The target was a DUF6624 domain-containing protein from Gammaproteobacteria, possibly a single domain of it. Its binding site combined helical surfaces with a short strand and the neighbouring loops, offering hydrophobic patches among charged side chains.

Target sequence: MHQRNASRLKEIIRAHCWPGISLVGEEASKAAWLVAQHSVSEAGFMAECVHLLEEAVAKDDAEGWHLAFLQDRVRTLAGEPQYYGTQFDVDENGWPTPFPIKDPASVNERRAQLGLDSLEERLGQMTEQERKRRANSQHAS

The binder was a nanobody, which began as: EVQLVESGGGLVQTGDSLRLSCAASGSSSGFLIMAWFRQAPGKQRELVARVFFGGNEKYADFAKVRFTISRDTAKQTVYLQMSSLRPEDTAVYYCAVIPIGPLYWGQGTQVTVSS

Here is the predicted structure of the unmutated complex.
């Protein structure tokens, strides 16, 4: 499934560059992004998609947060600090914590440029979701 | 949607070995992290070990000598080999995975080590 979908995306890219919103519509453009996000075994292809997506975002032809997630995915898979804090690990007690972030003092400026909420807001939401999950599991047992 | 199937827990004696398995499915991209945590009654959930997509492993201090984490990427399965078990290892052991999306936990498998 993933390799076949990636092959289809490569064909589209060769013919049309990034399948942006103006070319294929919002839903199809998001589907293309999901294919790239899921191509974890093809690091070179994912990195190529990041560069194409950067150009599309600059023209308002793709969602900024699609770029943020894909770029951070590429960095995290390579063992490098992420730019936007979109990829999360767990700490020693199982609470969400971001993977290392490059220049963390300015991360919220970078997030805002691509339409993301603050890192603190996102972390808070994930932490509350985990707190609720643990409370429900204890109650149900 | 991610689904986790844990197995391998049970009642064992001090000094025994035990292998936990967690088969993960529902993420077409695979998983960045696969991990084991444990929680004894009245205590915080604590990391036992985790393995990153690239193979990098991290262990809690109590687990470094006696426990081994491994993954089979083709099966998307994570294992915890536990050796020289002690009564203080008694806990519910949880599988945890991080795909491209949110964190997912298994339901837990009980490990009880009698003296």
């Amino acid at each position: 499934m993933h390799q076949r979908n990636a092959s289809r995306l490569k064909e589209i890219i060769r013919a049309h560059c990034w399948p942006g919103i103006s070319l294929v519509g919002e839903e199809a453009s998001k589907a293309a992004w999901l294919v790239a996000q899921h191509s974890v075994s093809e690091a070179g292809f994912m990195a190529e998609c990041v560069h194409l997506l950067e150009e599309a975002v600059a023209k308002d032809d793709a969602e900024g947060w699609h770029l943020a997630f894909l770029q951070d995915r590429v960095r995290t898979l390579a063992g490098e600090p992420q730019y936007y804090g979109t990829q999360f690990d767990v700490d020693e007690n199982g609470w969400p914590t971001p993977f290392p972030i490059k220049d963390p003092a300015s991360v919220n400026e970078r997030r805002a440029q691509l339409g993301l909420d603050s890192l603190e807001e996102r972390l808070g939401q994930m932490t509350e979701q985990e707190r609720k999950r643990r409370a429900n599991s204890q109650h149900a047992s | 949607e991610v689904q986790l199937v844990e197995s391998g827990g049970g009642l064992v004696q001090t000094g025994d070995s035990l292998r936990l398995s967690c088969a993960a499915s529902g993420s077409s991209s695979g998983f960045l992290i696969m991990a084991w945590f444990r929680q004894a009654p009245g205590k915080q959930r604590e990391l036992v070990a985790r393995v990153f997509f690239g193979g990098n492993e991290k262990y809690a201090d109590f687990a470094k000598v006696r426990f081994t984490i491994s993954r089979d990427t083709a099966k998307q399965t994570v294992y915890l080999q536990m050796s020289s078990l002690r009564p203080e290892d008694t806990a519910v052991y949880y599988c945890a995975v991080i795909p491209i999306g949110p964190l997912y936990w298994g339901q837990g498998t009980q490990v009880t080590v009698s003296s």

None of these binders was made or assayed, and all structures and binding effects are predictions. Numbering runs sequentially along each chain, not by an antibody scheme. Each round was built on and compared with the reference, the best design up to that point.

Round 1 combined S28T/L103Y. S28 in CDR1 had hydrogen-bonded to target H2, and L103 in CDR3 had rested against target V90. The variant was a poorer predicted binder. It could not be placed reliably on the target, leaving the cause unclear.

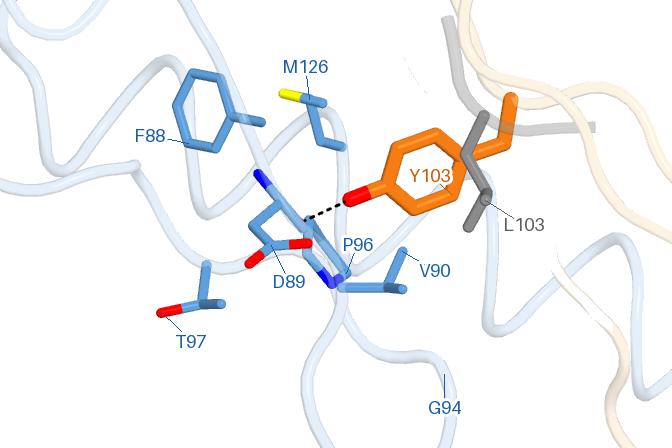
L103Y, with the old side chain gray, the new one orange and target residues, including F88, V90 and M126, blue. The close-ups each come from a single predicted structure, whose polar contacts are dashed; the discussion ignores those that don't recur across predictions.

In round 2, I33P/G101S changed a CDR1 residue touching target D89 and F99, and a CDR3 glycine with no stable partner. A poorer predicted binder resulted, its pose uncertain. Either replacement could have restricted the shape of its loop.

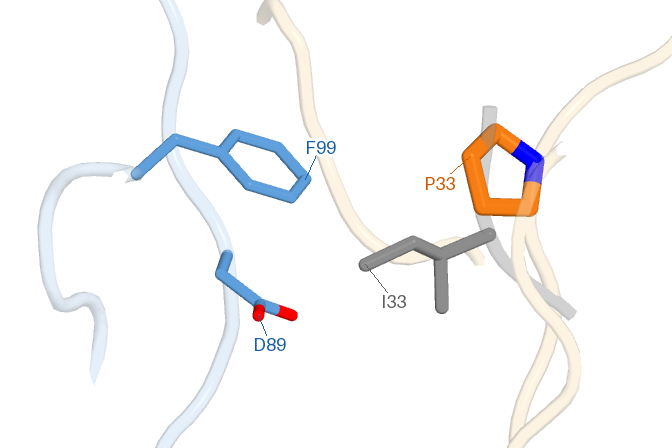
I33P, overlaid on the earlier pose, beside target D89 and F99.

Round 3, L32W/L103A, replaced the leucines lying against target R73 and L77 and against target V90, respectively. Predicted binding was essentially unchanged, and the reference stayed. W32 additionally reached target T76 and F99, while A103 only grazed target V90 and S28 lost contacts with target H2. Gains and losses may have cancelled.

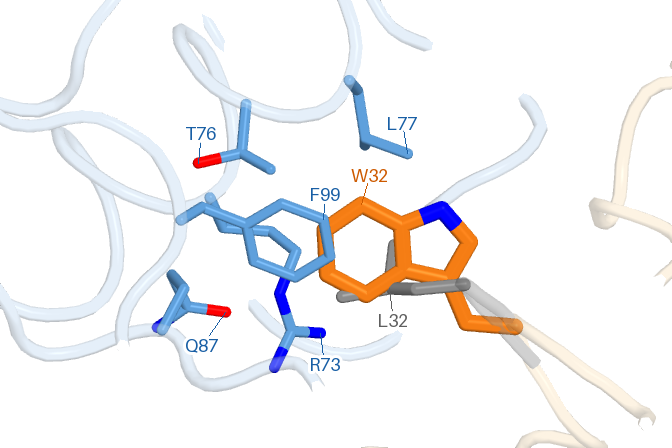
L32W among target R73, T76, L77, Q87 and F99.

F53R/I98V followed in round 4. F53 in CDR2 had covered target V40 and L77, and I98 had touched target D89. This was a far poorer predicted binder, with no dependable pose. A positive charge on a hydrophobic patch near target R73 was a plausible cause, although I98V may have contributed.

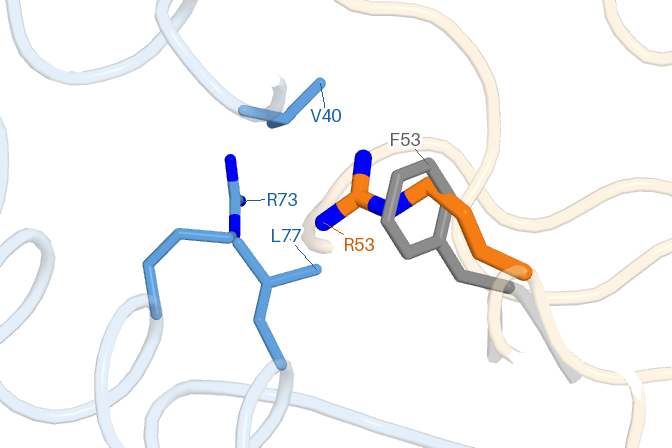
F53R, overlaid on the earlier pose, with target V40, R73 and L77.

Round 5 made G101Q alone, at the glycine that lacked a steady contact. The result was a poorer predicted binder. No trustworthy pose emerged, so contacts could not explain it.

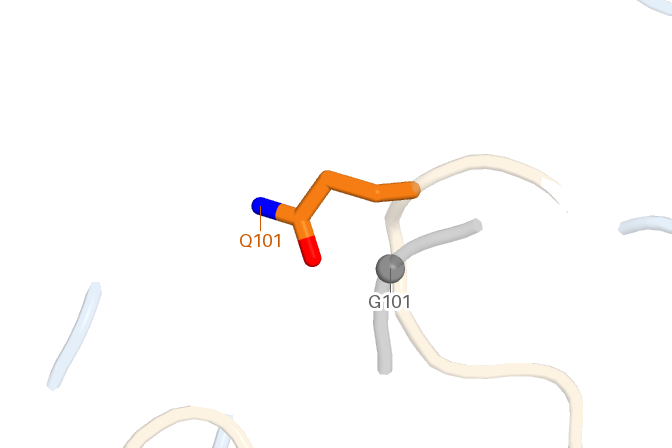
G101Q, with no target residue near enough to be drawn.

Round 6 replaced its neighbour, likewise without a steady contact, through P102L. The variant was a better predicted binder and became the reference. L102 only brushed target R122, M126 and Q129, but the G30 backbone gained a hydrogen bond to target R73 and L32 reached target Q87, while S28 and S29 lost some contacts. Removing the proline may have let the loops settle differently.

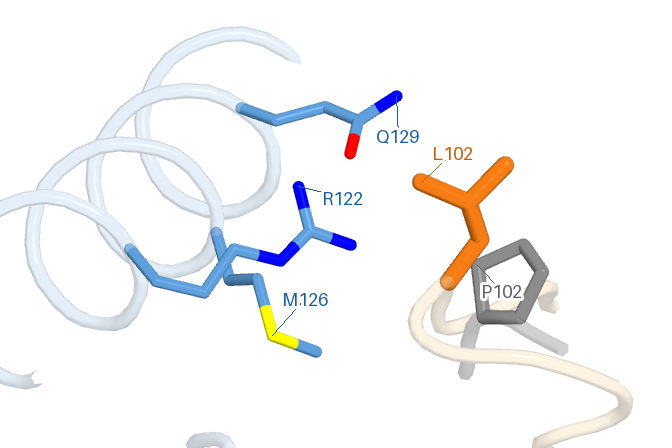
P102L near target R122, M126 and Q129.

Round 7 paired R50H/Y104T. R50 in CDR2 had formed a salt bridge with target D89, whereas Y104 had no regular partner. The pair gave a much poorer predicted binder that could not be positioned with confidence. Loss of the bridge without a substitute may have mattered, as may a change in CDR3 support.

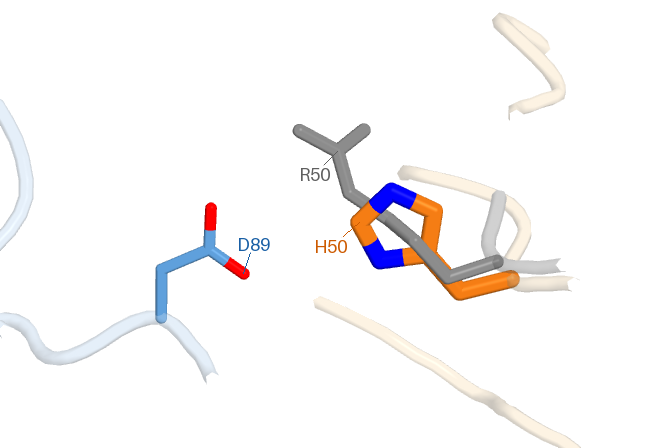
R50H beside target D89.

In round 8, S27T/R50S replaced the same bridging arginine and a serine with no lasting target contact. The variant was about as good a predicted binder as the reference, which was retained. Neither new residue engaged the target, but binder K58 took over the salt bridge to target D89. A small serine apparently left room for another cation to serve.

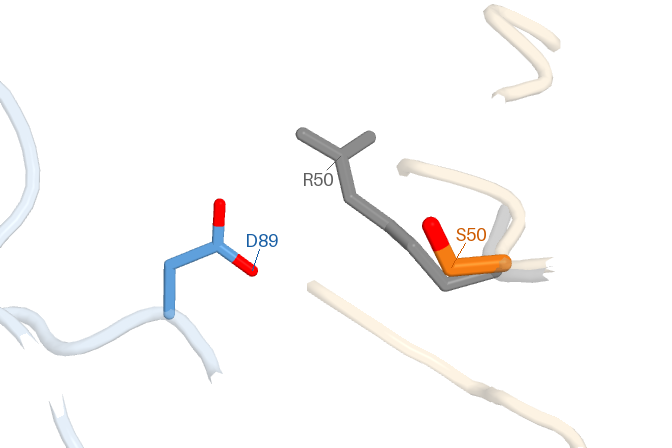
R50S beside target D89.

Round 9 introduced P99G where the CDR3 backbone hydrogen-bonded to target R73. It made neither a better nor a poorer predicted binder and was not kept. Glycine preserved the bond, suggesting that the proline ring was dispensable.

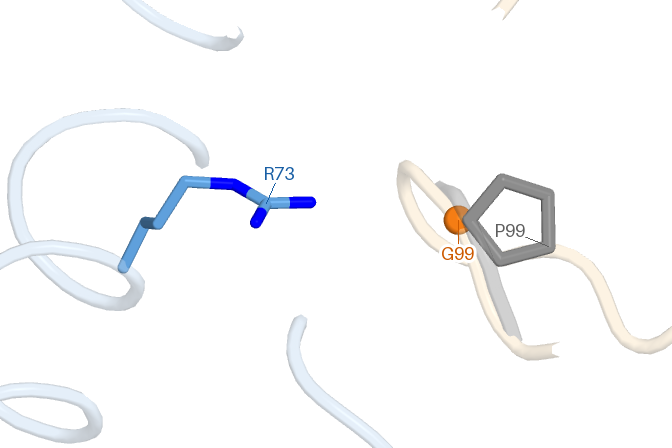
P99G next to target R73.

Round 10 brought F52W/I100W. F52 had lain against target T76, L77 and F99, and I100 against target Q37, H38 and F69. A far poorer predicted binder emerged, without a reliable pose. One or both tryptophans may have been too large for surfaces already closely fitted.

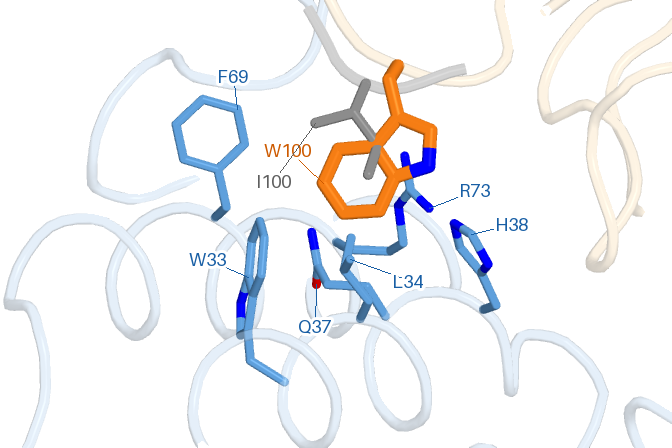
I100W among target W33, L34, Q37, H38, F69 and R73.

Round 11 combined S29Y/G101Q. In the reference, S29 hydrogen-bonded to target H2, and the G101 backbone to target R122. This was a better predicted binder, and both replacements were carried forward. Q101 nestled against target F69, F88, R122 and M126 and hydrogen-bonded to the backbone of target T86. Y29 and the G30 backbone engaged target H38. Since G101Q alone had been unfavorable in round 5, its fit probably depended on L102, Y29 or both.

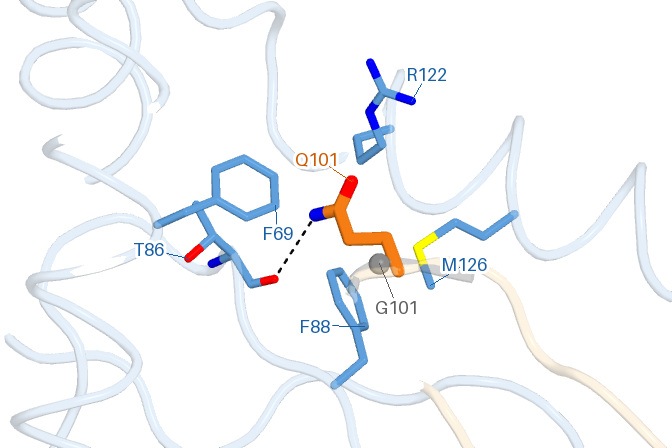
G101Q among target F69, T86, F88, R122 and M126.

In round 12, S27N/R50W altered a serine now touching target M1 and the arginine paired with target D89. The variant was a much poorer predicted binder, and its placement was unresolved. Tryptophan, like histidine earlier, may have removed the charge while obstructing a rescue by K58, though neither was tried alone.

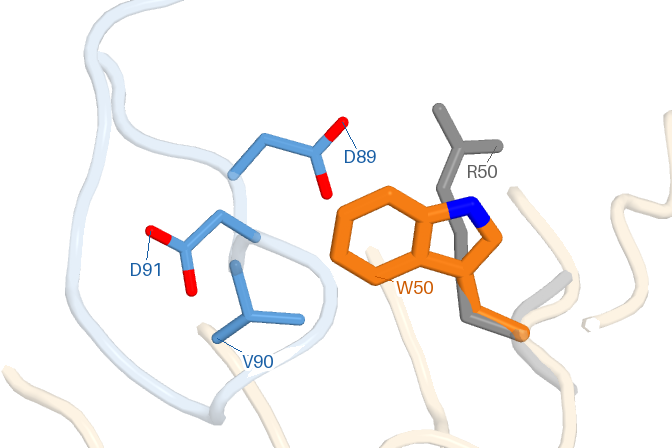
R50W, overlaid on the earlier pose, with target D89, V90 and D91.

Round 13 made I33V/P99E. I33 had touched target F99, and the P99 backbone had bonded to target R73. The pair yielded a better predicted binder, the new reference. V33 kept its contact, while E99 lay against target H38 and hydrogen-bonded to it. That histidine exchanged its contacts with Y29, G30 and I100 for a bond to the S28 backbone, and Q101 gained one to target R122. A carboxylate is a good acceptor for histidine and may explain the gain, but the two replacements were not separated.

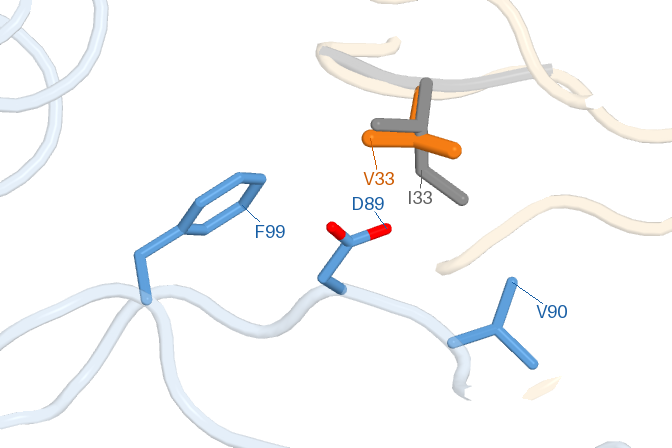
I33V near target D89, V90 and F99.

Round 14 applied L32A/V33L. L32 had spanned target R73, T76, L77 and Q87, with V33 on target F99. The outcome was a poorer predicted binder. A32 scarcely reached target R73 and Q87, L33 shifted to target D89 and V90, and the S28 and G30 backbone bonds disappeared. Lost packing and a displaced CDR1 were likely contributors.

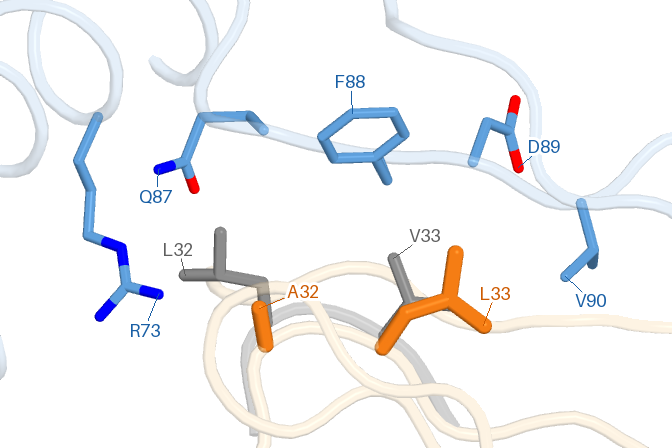
L32A/V33L, with the old binder overlaid on the new pose, near target R73, Q87, D89 and V90.

In round 15, I100P replaced a side chain that by then rested on target W33. It produced a poorer predicted binder. P100 met target F69 instead, and E99 gained a salt bridge to target R73 but no longer lay against target H38. Proline may have bent the loop at a cost that the new charge pair could not repay.

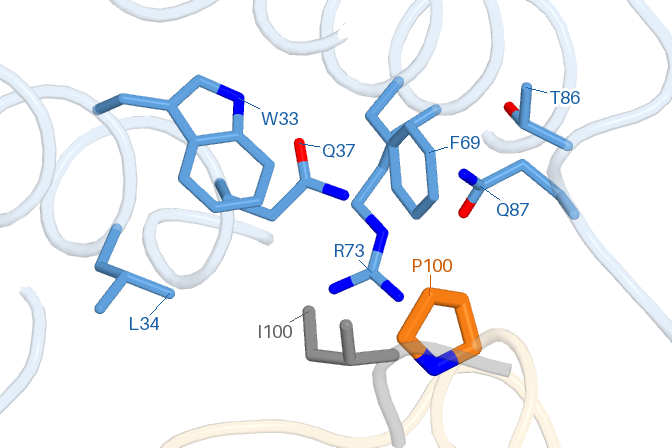
I100P with target W33, Q37, F69 and R73 among its surroundings.

Round 16, E99Q/L102N, changed the glutamate bonded to target H38 and a leucine just grazing target Q129. The variant was a poorer predicted binder. Q99 kept only a faint contact with target H38, which also lost its bond to S28, and N102 skimmed target M126 and Q129. This suggested a role for the carboxylate, although asparagine could also have altered the loop.

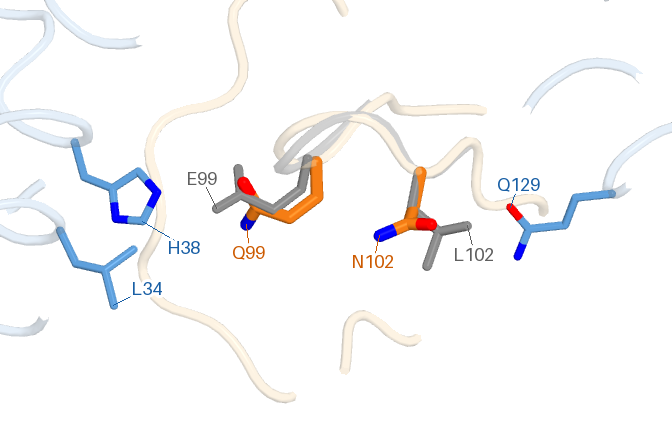
E99Q/L102N near target L34, H38 and Q129.

Round 17 made F53V, at the ring covering target V40, S41 and L77. A poorer predicted binder resulted. Valine reached only target V40, and CDR1 rearranged, with G30 and L32 losing target R73. The larger ring had probably both spanned the patch and steadied the neighbouring loop.

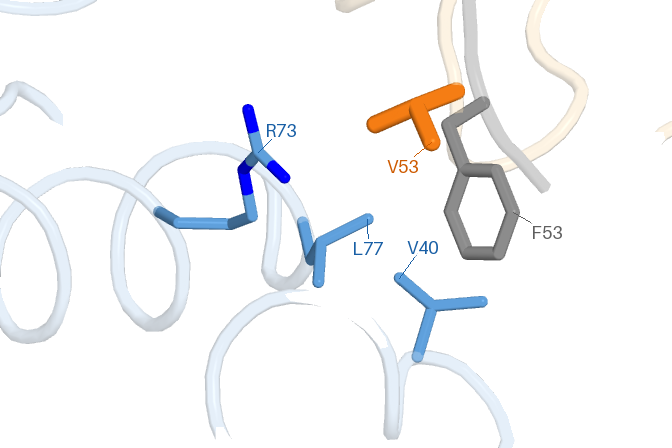
F53V, with the old binder overlaid on the new pose, beside target V40, R73 and L77.

The best design was that of round 13, carrying S29Y/I33V/P99E/G101Q/P102L. It was a far better predicted binder than the start, with a confidently modelled interface.

Its sequence: EVQLVESGGGLVQTGDSLRLSCAASGSSYGFLVMAWFRQAPGKQRELVARVFFGGNEKYADFAKVRFTISRDTAKQTVYLQMSSLRPEDTAVYYCAVIEIQLLYWGQGTQVTVSS

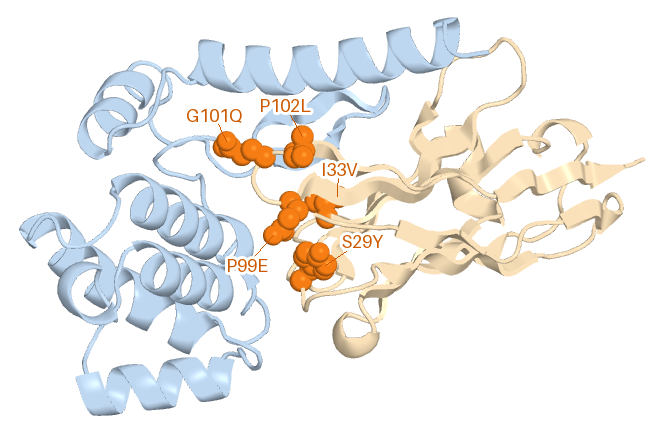
The final complex, with the target pale blue, the binder pale orange and the side chains that differ from the start as orange spheres.

The predictions favored substantial hydrophobic side chains at binder positions 32, 52 and 53, gathered around target L77, with a compact V33 on target F99. They also favored a cation for target D89, supplied by R50 or, when that was serine, K58. In CDR3, the preferred combination placed E99 at target H38, I100 on target W33 and Q101 within hydrogen-bonding reach of target T86 and R122, with leucine rather than proline at 102. Framework residues completed the interface: F37 on target V90, L47 at target E92 and W105 at target E130.

The predictions disfavored shrinking F53 to valine or placing proline at 100. Paired replacements argued less directly against rings at 50, tryptophan at 52 or 100, arginine at 53, alanine at 32 and proline at 33. Glutamine at 101 was favored only after other loop positions had changed, so a replacement rejected in one setting could merit another try in the next.